Client: I have an 86-residue minibinder against a DUF1834 domain-containing protein from Pseudomonadota.

Target: MSHLDTVRAAIVARLQSVANIGAVHDYQRYAADLARMKALYVSEIGGKSQVRGWYVSRVSRVETAPFIGRRAVTCGWVIRGYMALADADESEITFDNLVESICDTFRADETLGGTVATTSFAGRDNDGPEQVGPQAPEIGPVMFAGVLCHAARLELITRWFLQDAP

Starting design: SKSTNWSDATPEEKAQIYQYLLQDFAIRERLRNAPDLDGPEARELRRQIRAVKRQMFDMGPHMRGFVKFALGFFDEYDEYVFRQRQ

In silico complex, binder last:
Amino acid sequence: MSHLDTVRAAIVARLQSVANIGAVHDYQRYAADLARMKALYVSEIGGKSQVRGWYVSRVSRVETAPFIGRRAVTCGWVIRGYMALADADESEITFDNLVESICDTFRADETLGGTVATTSFAGRDNDGPEQVGPQAPEIGPVMFAGVLCHAARLELITRWFLQDAP
Amino acid sequence: SKSTNWSDATPEEKAQIYQYLLQDFAIRERLRNAPDLDGPEARELRRQIRAVKRQMFDMGPHMRGFVKFALGFFDEYDEYVFRQRQ
């Protein structure tokens, strides 16, 4: 198992630790029709079936040499999620709290159980604020797999070091 | 920095967006099931999709980031489904 596989599994495990997270996939899952697509993201929440699910995608890899003999790998990850919208049940508040819980659990484990050096970054050359764990720049409703859902796009950066470099 | 804050949308804006999303989905479903994706019926459905998208953008400049977010999910799914028909 590659170190990348280990890191991906650790991201999935952090998501799975969140109460009532729903389905969690380690890659973007597709199906040929809407019923099968929906089934990939249906889970039981409080004994009831509903669309609630997430997937993890790596979207970038950058390798740098911050000093002699040491190489760093920085990966960008996107975590996308969908939860069935039921306005009469105040589902927007439920989803906001779910996103907060995800962010909280990553903050509590910034090394993903020691699989990475960090998921928290100091501001770079006065370019902006430190990033701690996943950021949630996009939250709003979408039609997903034929179901009106709350949806989010989370962005996570991981960095780890390679043992040796020339 | 250009994230859309959905919670800043008014209840009226939210209700209108829900209706546009339902309408857009219904038109896209008809397009996905069209017997000839290059025929006149498919071209009319694509025109209707563009019209709904324009109506969503016309809600105001504060909605533009959100509209792009909400409709982007369909582009990937529709492309996947169309490939399966080939």

How does the binder sit?

Consultant: It lays its first and third helices over a largely hydrophobic strand of the target, from Glu138 to Phe144. From helix 1, binder Tyr18 and Leu21 meet target Pro141, binder Leu22 and Phe25 meet target Met143, and binder Lys14 forms a salt bridge with target Glu92. From helix 3, binder Phe69 and Phe74 rest on the same strand, while binder Glu76, Tyr77 and Tyr80 reach the target's loop and helix between Gln28 and Met37. All structures and binding effects here are computed predictions, not experimental findings.

Client: With that as the baseline, is the Phe69Tyr + Phe73Trp design worth pursuing for binding?

Consultant: No, it is predicted to bind worse. Binder Phe69 originally covers target Glu138, Gly140, Val142, Ala151 and Ala152, while binder Phe73 grazes target Arg80 and Tyr82. Neither replacement can be placed reliably. Enlarging two side chains a helical turn apart may crowd this face, but their effects can't be separated.

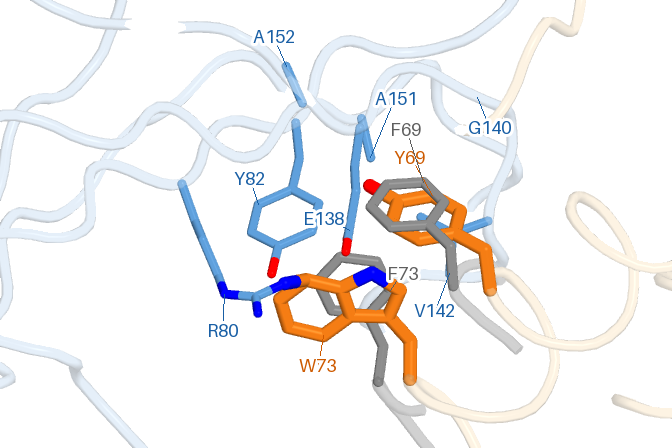
Phe69Tyr + Phe73Trp, with old side chains in gray, new ones in orange, and target residues including Arg80, Tyr82 and Val142 in blue. These views use one predicted model apiece and draw its polar contacts as dashes; a bond that most other predictions lack is treated as absent in the text.

Client: Suppose Arg32Glu were introduced into the binder. What would happen?

Consultant: Binding would be expected to weaken. Binder Arg32, in helix 1, only brushes target Leu34, and the glutamate's position is uncertain, so contacts explain little. One possibility is that a negative charge is unwelcome near target Asp33.

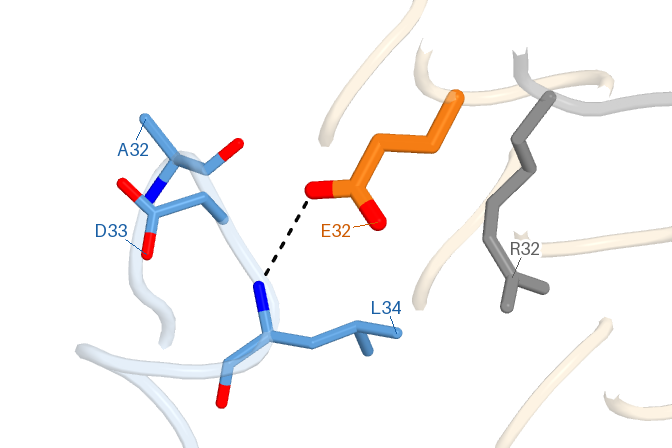
Arg32Glu beside target Ala32, Asp33 and Leu34.

Client: Good or bad for binding: Ile17Asn + Phe73His?

Consultant: Neither, by prediction. Binder position 17 just skims target Pro141 with either side chain. Binder His73 engages more than the phenylalanine does, hydrogen bonding to target Tyr82 and lying against Tyr82 and Val142. Elsewhere, binder Tyr77 gains hydrogen bonds to the target backbone, but binder Leu21 loses target Pro141. Gains and losses may cancel, and the baseline stays.

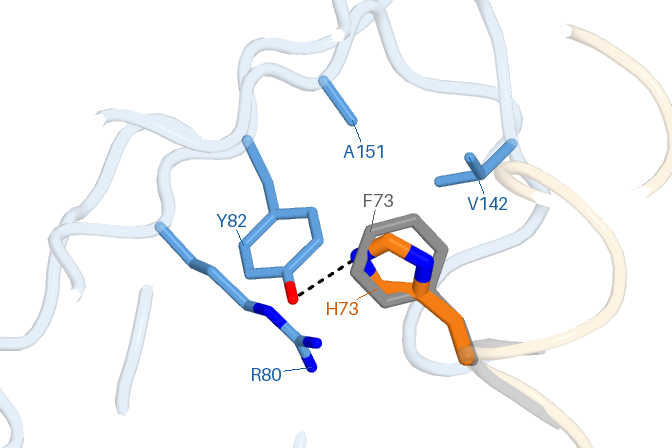
Phe73His among target Arg80, Tyr82, Val142 and Ala151.

Client: Tell me whether Tyr18Met leaves binding better or worse than the baseline.

Consultant: Neither; predicted binding looks about equal. The binder's tyrosine spans target Leu85, Pro141 and Leu148, whereas methionine keeps only Leu148. A flexible hydrophobic side chain seems adequate here despite covering less, but offers no reason to switch.

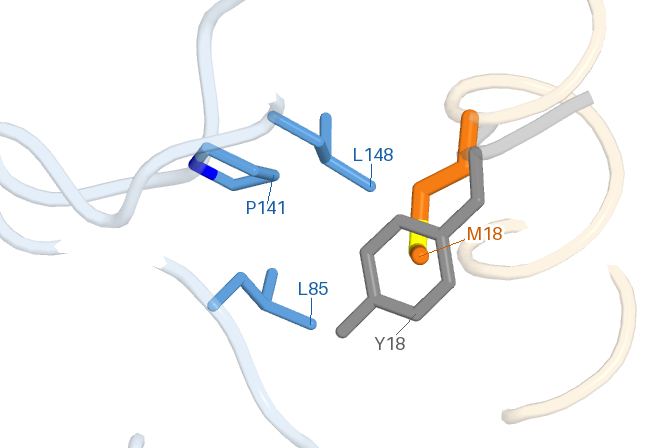
Tyr18Met with target Leu85, Pro141 and Leu148.

Client: Could Trp6Val + Arg32Ala cost the binder some of its grip?

Consultant: No, the modelled grip stays much as before. Binder Trp6, in a loop, lies on target Gly140 and Pro141, and neither Val6 nor Ala32 of the binder keeps a lasting contact. Both positions look peripheral. Since losing the arginine is tolerated in this pair, the trouble with Arg32Glu probably comes from adding glutamate. Neither substitution is kept.

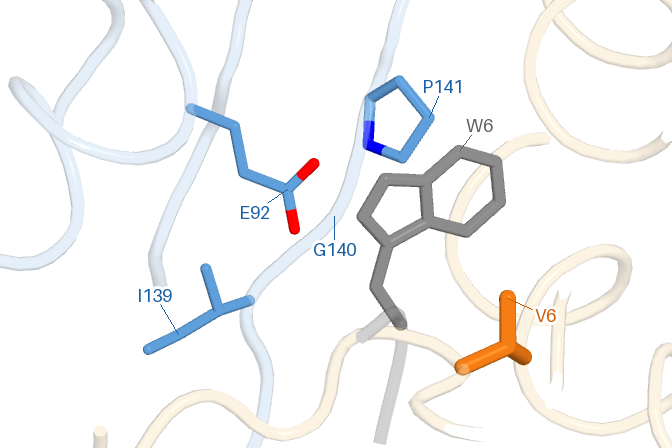
Trp6Val near target Glu92, Ile139, Gly140 and Pro141.

Client: Is the Phe69Trp design a poorer binder than the baseline?

Consultant: No, it is computed to be about equivalent. Tryptophan retains the phenylalanine's contacts, reaches target Ile139 and hydrogen bonds to target Glu138. The patch apparently accepts a larger ring without rewarding it, so Phe69 stays in the binder. Size at this position alone is therefore unlikely to explain the result for Phe69Tyr + Phe73Trp.

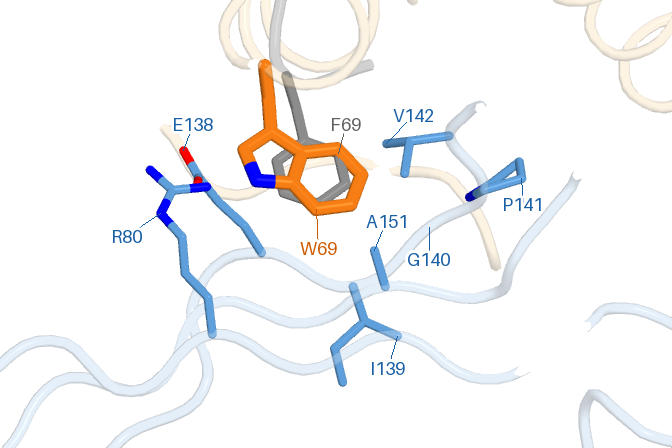
Phe69Trp with target Glu138, Ile139, Gly140, Val142 and Ala151.

Client: Is Phe25Trp worth pursuing?

Consultant: Not for binding, which is predicted to be essentially unchanged. Binder Phe25 touches target Leu34, Met143 and Gly146, and tryptophan adds target Ala145. Again, extra contact brings no evident benefit, and the starting design remains the baseline.

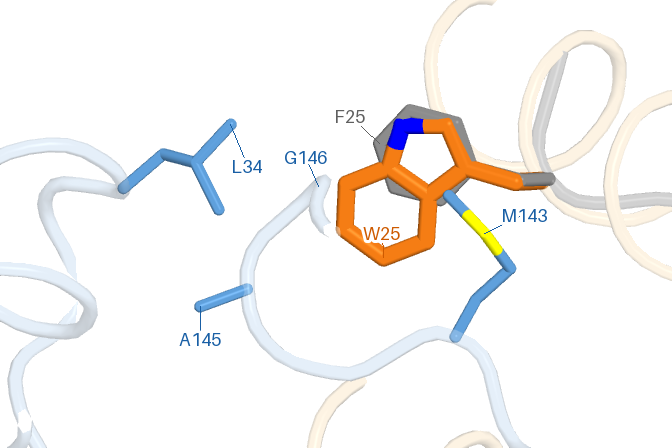
Phe25Trp beside target Leu34, Met143, Ala145 and Gly146.

Client: Suppose Ile17Phe + Phe74Tyr were introduced. What would happen to binding?

Consultant: It is predicted to improve greatly, and this design becomes the baseline. Binder Phe17 settles against target Pro141, which isoleucine hardly reaches; aromatic faces generally pair well with proline rings. Binder Tyr74 keeps the ring contact with target Met143 and adds hydrogen bonds to the backbone of target Met143 and Ala145, which phenylalanine has no hydroxyl to make.

Nearby, binder Ala70 gains target Val142 and binder Tyr77 bonds to the backbone of target Ala31 and Ala32, while binder Phe66 loses target Pro141. Both substitutions are chemically plausible contributors, but the credit belongs to the pair.

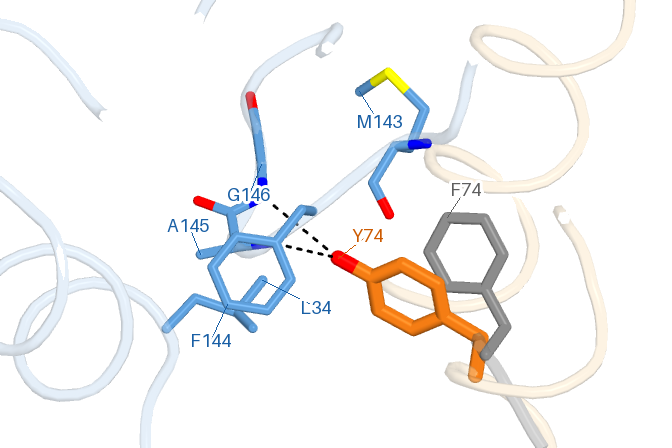
Phe74Tyr with target Leu34, Met143, Phe144, Ala145 and Gly146.

Client: Good or bad for binding: Phe25His on that baseline?

Consultant: Good, according to the prediction, and it is carried forward. Binder His25 holds on to target Met143 but gives up Leu34 and Gly146. Meanwhile binder Tyr74 picks up target Leu34, binder Phe73 meets target Ala145, and binder Glu76 hydrogen bonds to target Gln28, though some packing on target Val142 and Arg153 goes. Given that tryptophan brings nothing here, a smaller, more polar ring may help by letting its neighbors settle.

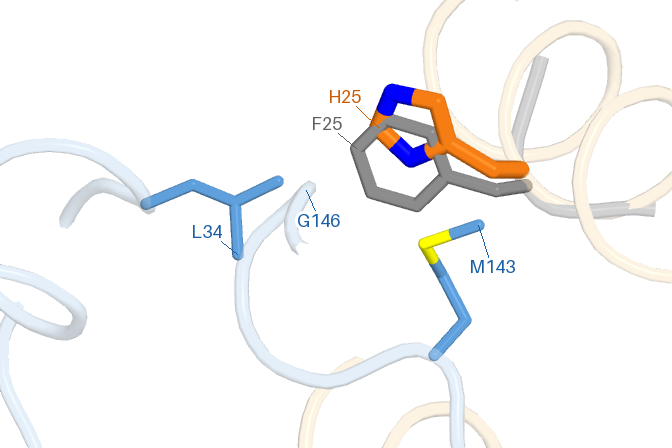
Phe25His beside target Leu34, Met143 and Gly146.

Client: Does Leu21Val + Ala70Ser leave binding better or worse than the baseline?

Consultant: Far worse, as modelled. Binder Leu21 bridges target Met143 and Leu148, and the shorter valine reaches only Met143. Binder Ala70 sits lightly over target Pro141, Val142 and Met143, where serine adds a hydrogen bond to the Pro141 backbone. Lost hydrophobic packing, valine's poorer fit in a helix, or a hydroxyl in a tight, greasy spot could each outweigh that bond. Neither substitution can be singled out, and both are dropped.

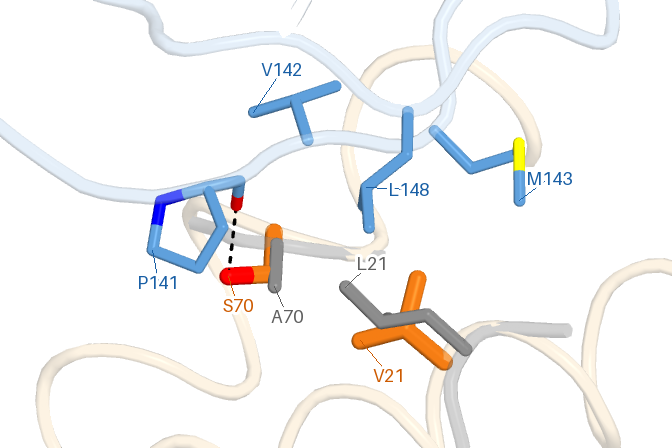
Leu21Val + Ala70Ser with target Pro141, Val142, Met143 and Leu148.

Client: Could Tyr77Phe cost the binder some grip?

Consultant: Yes, the predicted grip loosens. Binder Tyr77 nestles among target Tyr30, Asp33, Leu34 and Met37 and hydrogen bonds to the target backbone from Ala31 through Leu34. Phenylalanine keeps only the packing against Leu34 and Met37. Because the two differ by just a hydroxyl, that group probably anchors the ring to this loop. The tyrosine stays.

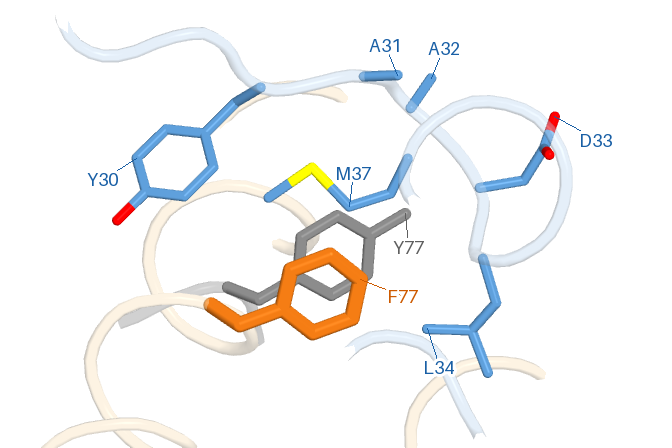
Tyr77Phe alongside target Tyr30 through Leu34, and Met37.

Client: Is the Phe69Ser design a poorer binder than the baseline?

Consultant: Yes, it is expected to be poorer. The binder's ring lies across two target strands, covering Glu138 to Gly140, Val142, Ala151 and Ala152. Serine makes only glancing contacts, and a new backbone hydrogen bond between binder Ala70 and target Met143 evidently doesn't compensate. Glycine and alanine leave a low surface that seems to need a broad side chain, consistent with tryptophan being tolerated.

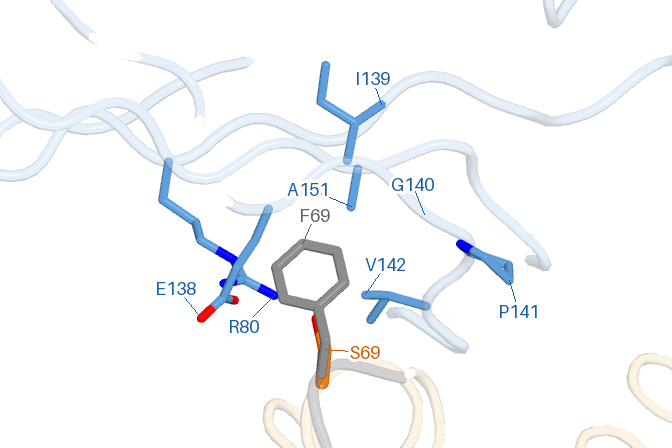
Phe69Ser with target Arg80, Glu138 through Val142, and Ala151.

Client: Is Ser3Tyr worth pursuing for binding?

Consultant: Not for binding; the prediction hardly moves. Binder Ser3 hydrogen bonds to the backbone of target Pro137, and tyrosine leans on that proline instead, while binder Glu76 gains a hydrogen bond to target Tyr30. It looks like an even trade in the binder's N-terminal loop, so the baseline stands.

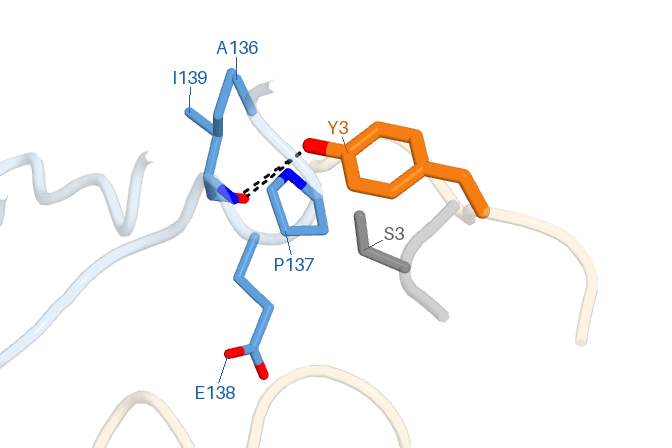
Ser3Tyr near target Ala136, Pro137, Glu138 and Ile139.

Client: Suppose the binder carried Phe73Val. What then?

Consultant: Binding is predicted to improve, and this becomes the baseline. Binder Phe73 by now lies against target Met37, Phe144 and Ala145, whereas valine meets target Tyr82 and Val142. Binder Leu21 and Ala70 regain target Val142, and binder Phe69 regains target Arg153. In exchange, binder Tyr74 loses target Leu34 and a bond to the Gly146 backbone, and binder Tyr77 loses its bond to target Asp33.

A compact hydrophobic side chain may seat helix 3 better on the strand. Histidine reaches the same two target residues without a net gain, though alongside Ile17Asn and on a different baseline.

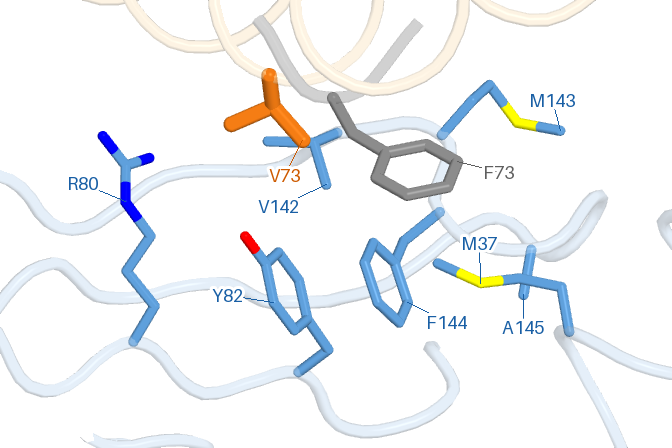
Phe73Val among target Met37, Tyr82, Val142, Phe144 and Ala145.

Client: Good or bad for binding: Asp38Asn?

Consultant: Neither good nor bad, as computed. This binder loop position makes no persistent contact with the target as either residue, which probably explains why removing its charge matters little. It isn't kept.

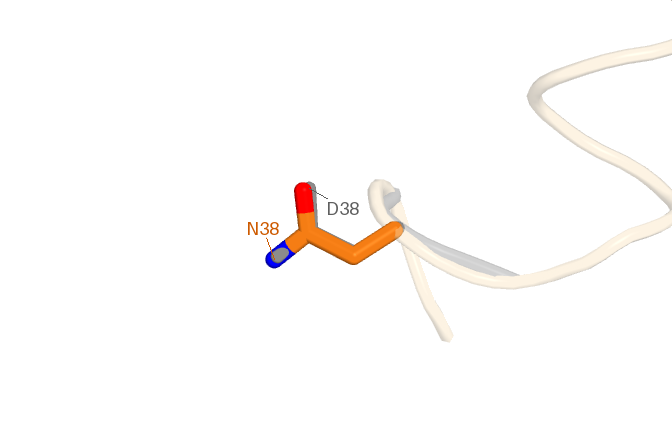
Asp38Asn in the binder, with no target residue close enough to be drawn.

Client: Which design comes out best overall?

Consultant: The one carrying Ile17Phe + Phe25His + Phe73Val + Phe74Tyr. It is predicted to bind far better than the start, and its interface is modelled with confidence.

Its sequence: SKSTNWSDATPEEKAQFYQYLLQDHAIRERLRNAPDLDGPEARELRRQIRAVKRQMFDMGPHMRGFVKFALGVYDEYDEYVFRQRQ

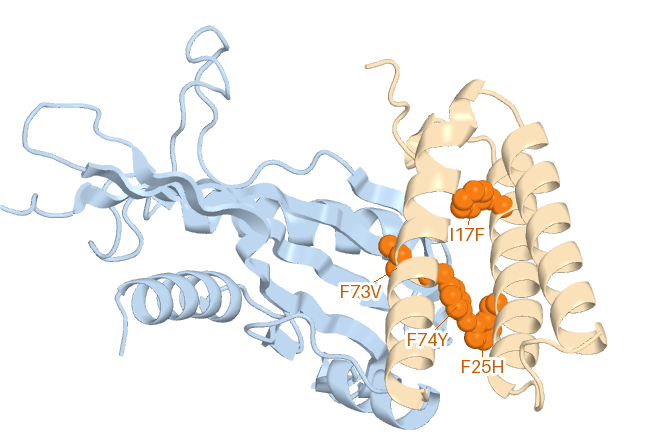
The whole final complex, with the target in pale blue, the binder in pale orange, and side chains that differ from the start as orange spheres.

Client: So what does this target want from a binder?

Consultant: The predictions favor hydrophobic cover over target Pro141, Val142, Met143 and Leu148, bordered by hydrogen bonds to the target backbone. On binder helix 3, that means a broad aromatic ring at 69, alanine at 70, a compact valine at 73, and tyrosines at 74 and 77. On binder helix 1, they favor phenylalanine at 17, leucine at 21 and histidine at 25. The evidence for 17 and 74 comes from a pair, as does that for 21 and 70.

They argue against shrinking binder position 69 to serine, removing the hydroxyl at 77, placing glutamate at 32, Phe69Tyr + Phe73Trp, and especially Leu21Val + Ala70Ser. Binder positions 3, 6, 18 and 38 tolerate the substitutions tried, and a bigger ring or an extra hydrogen bond does not by itself improve predicted binding.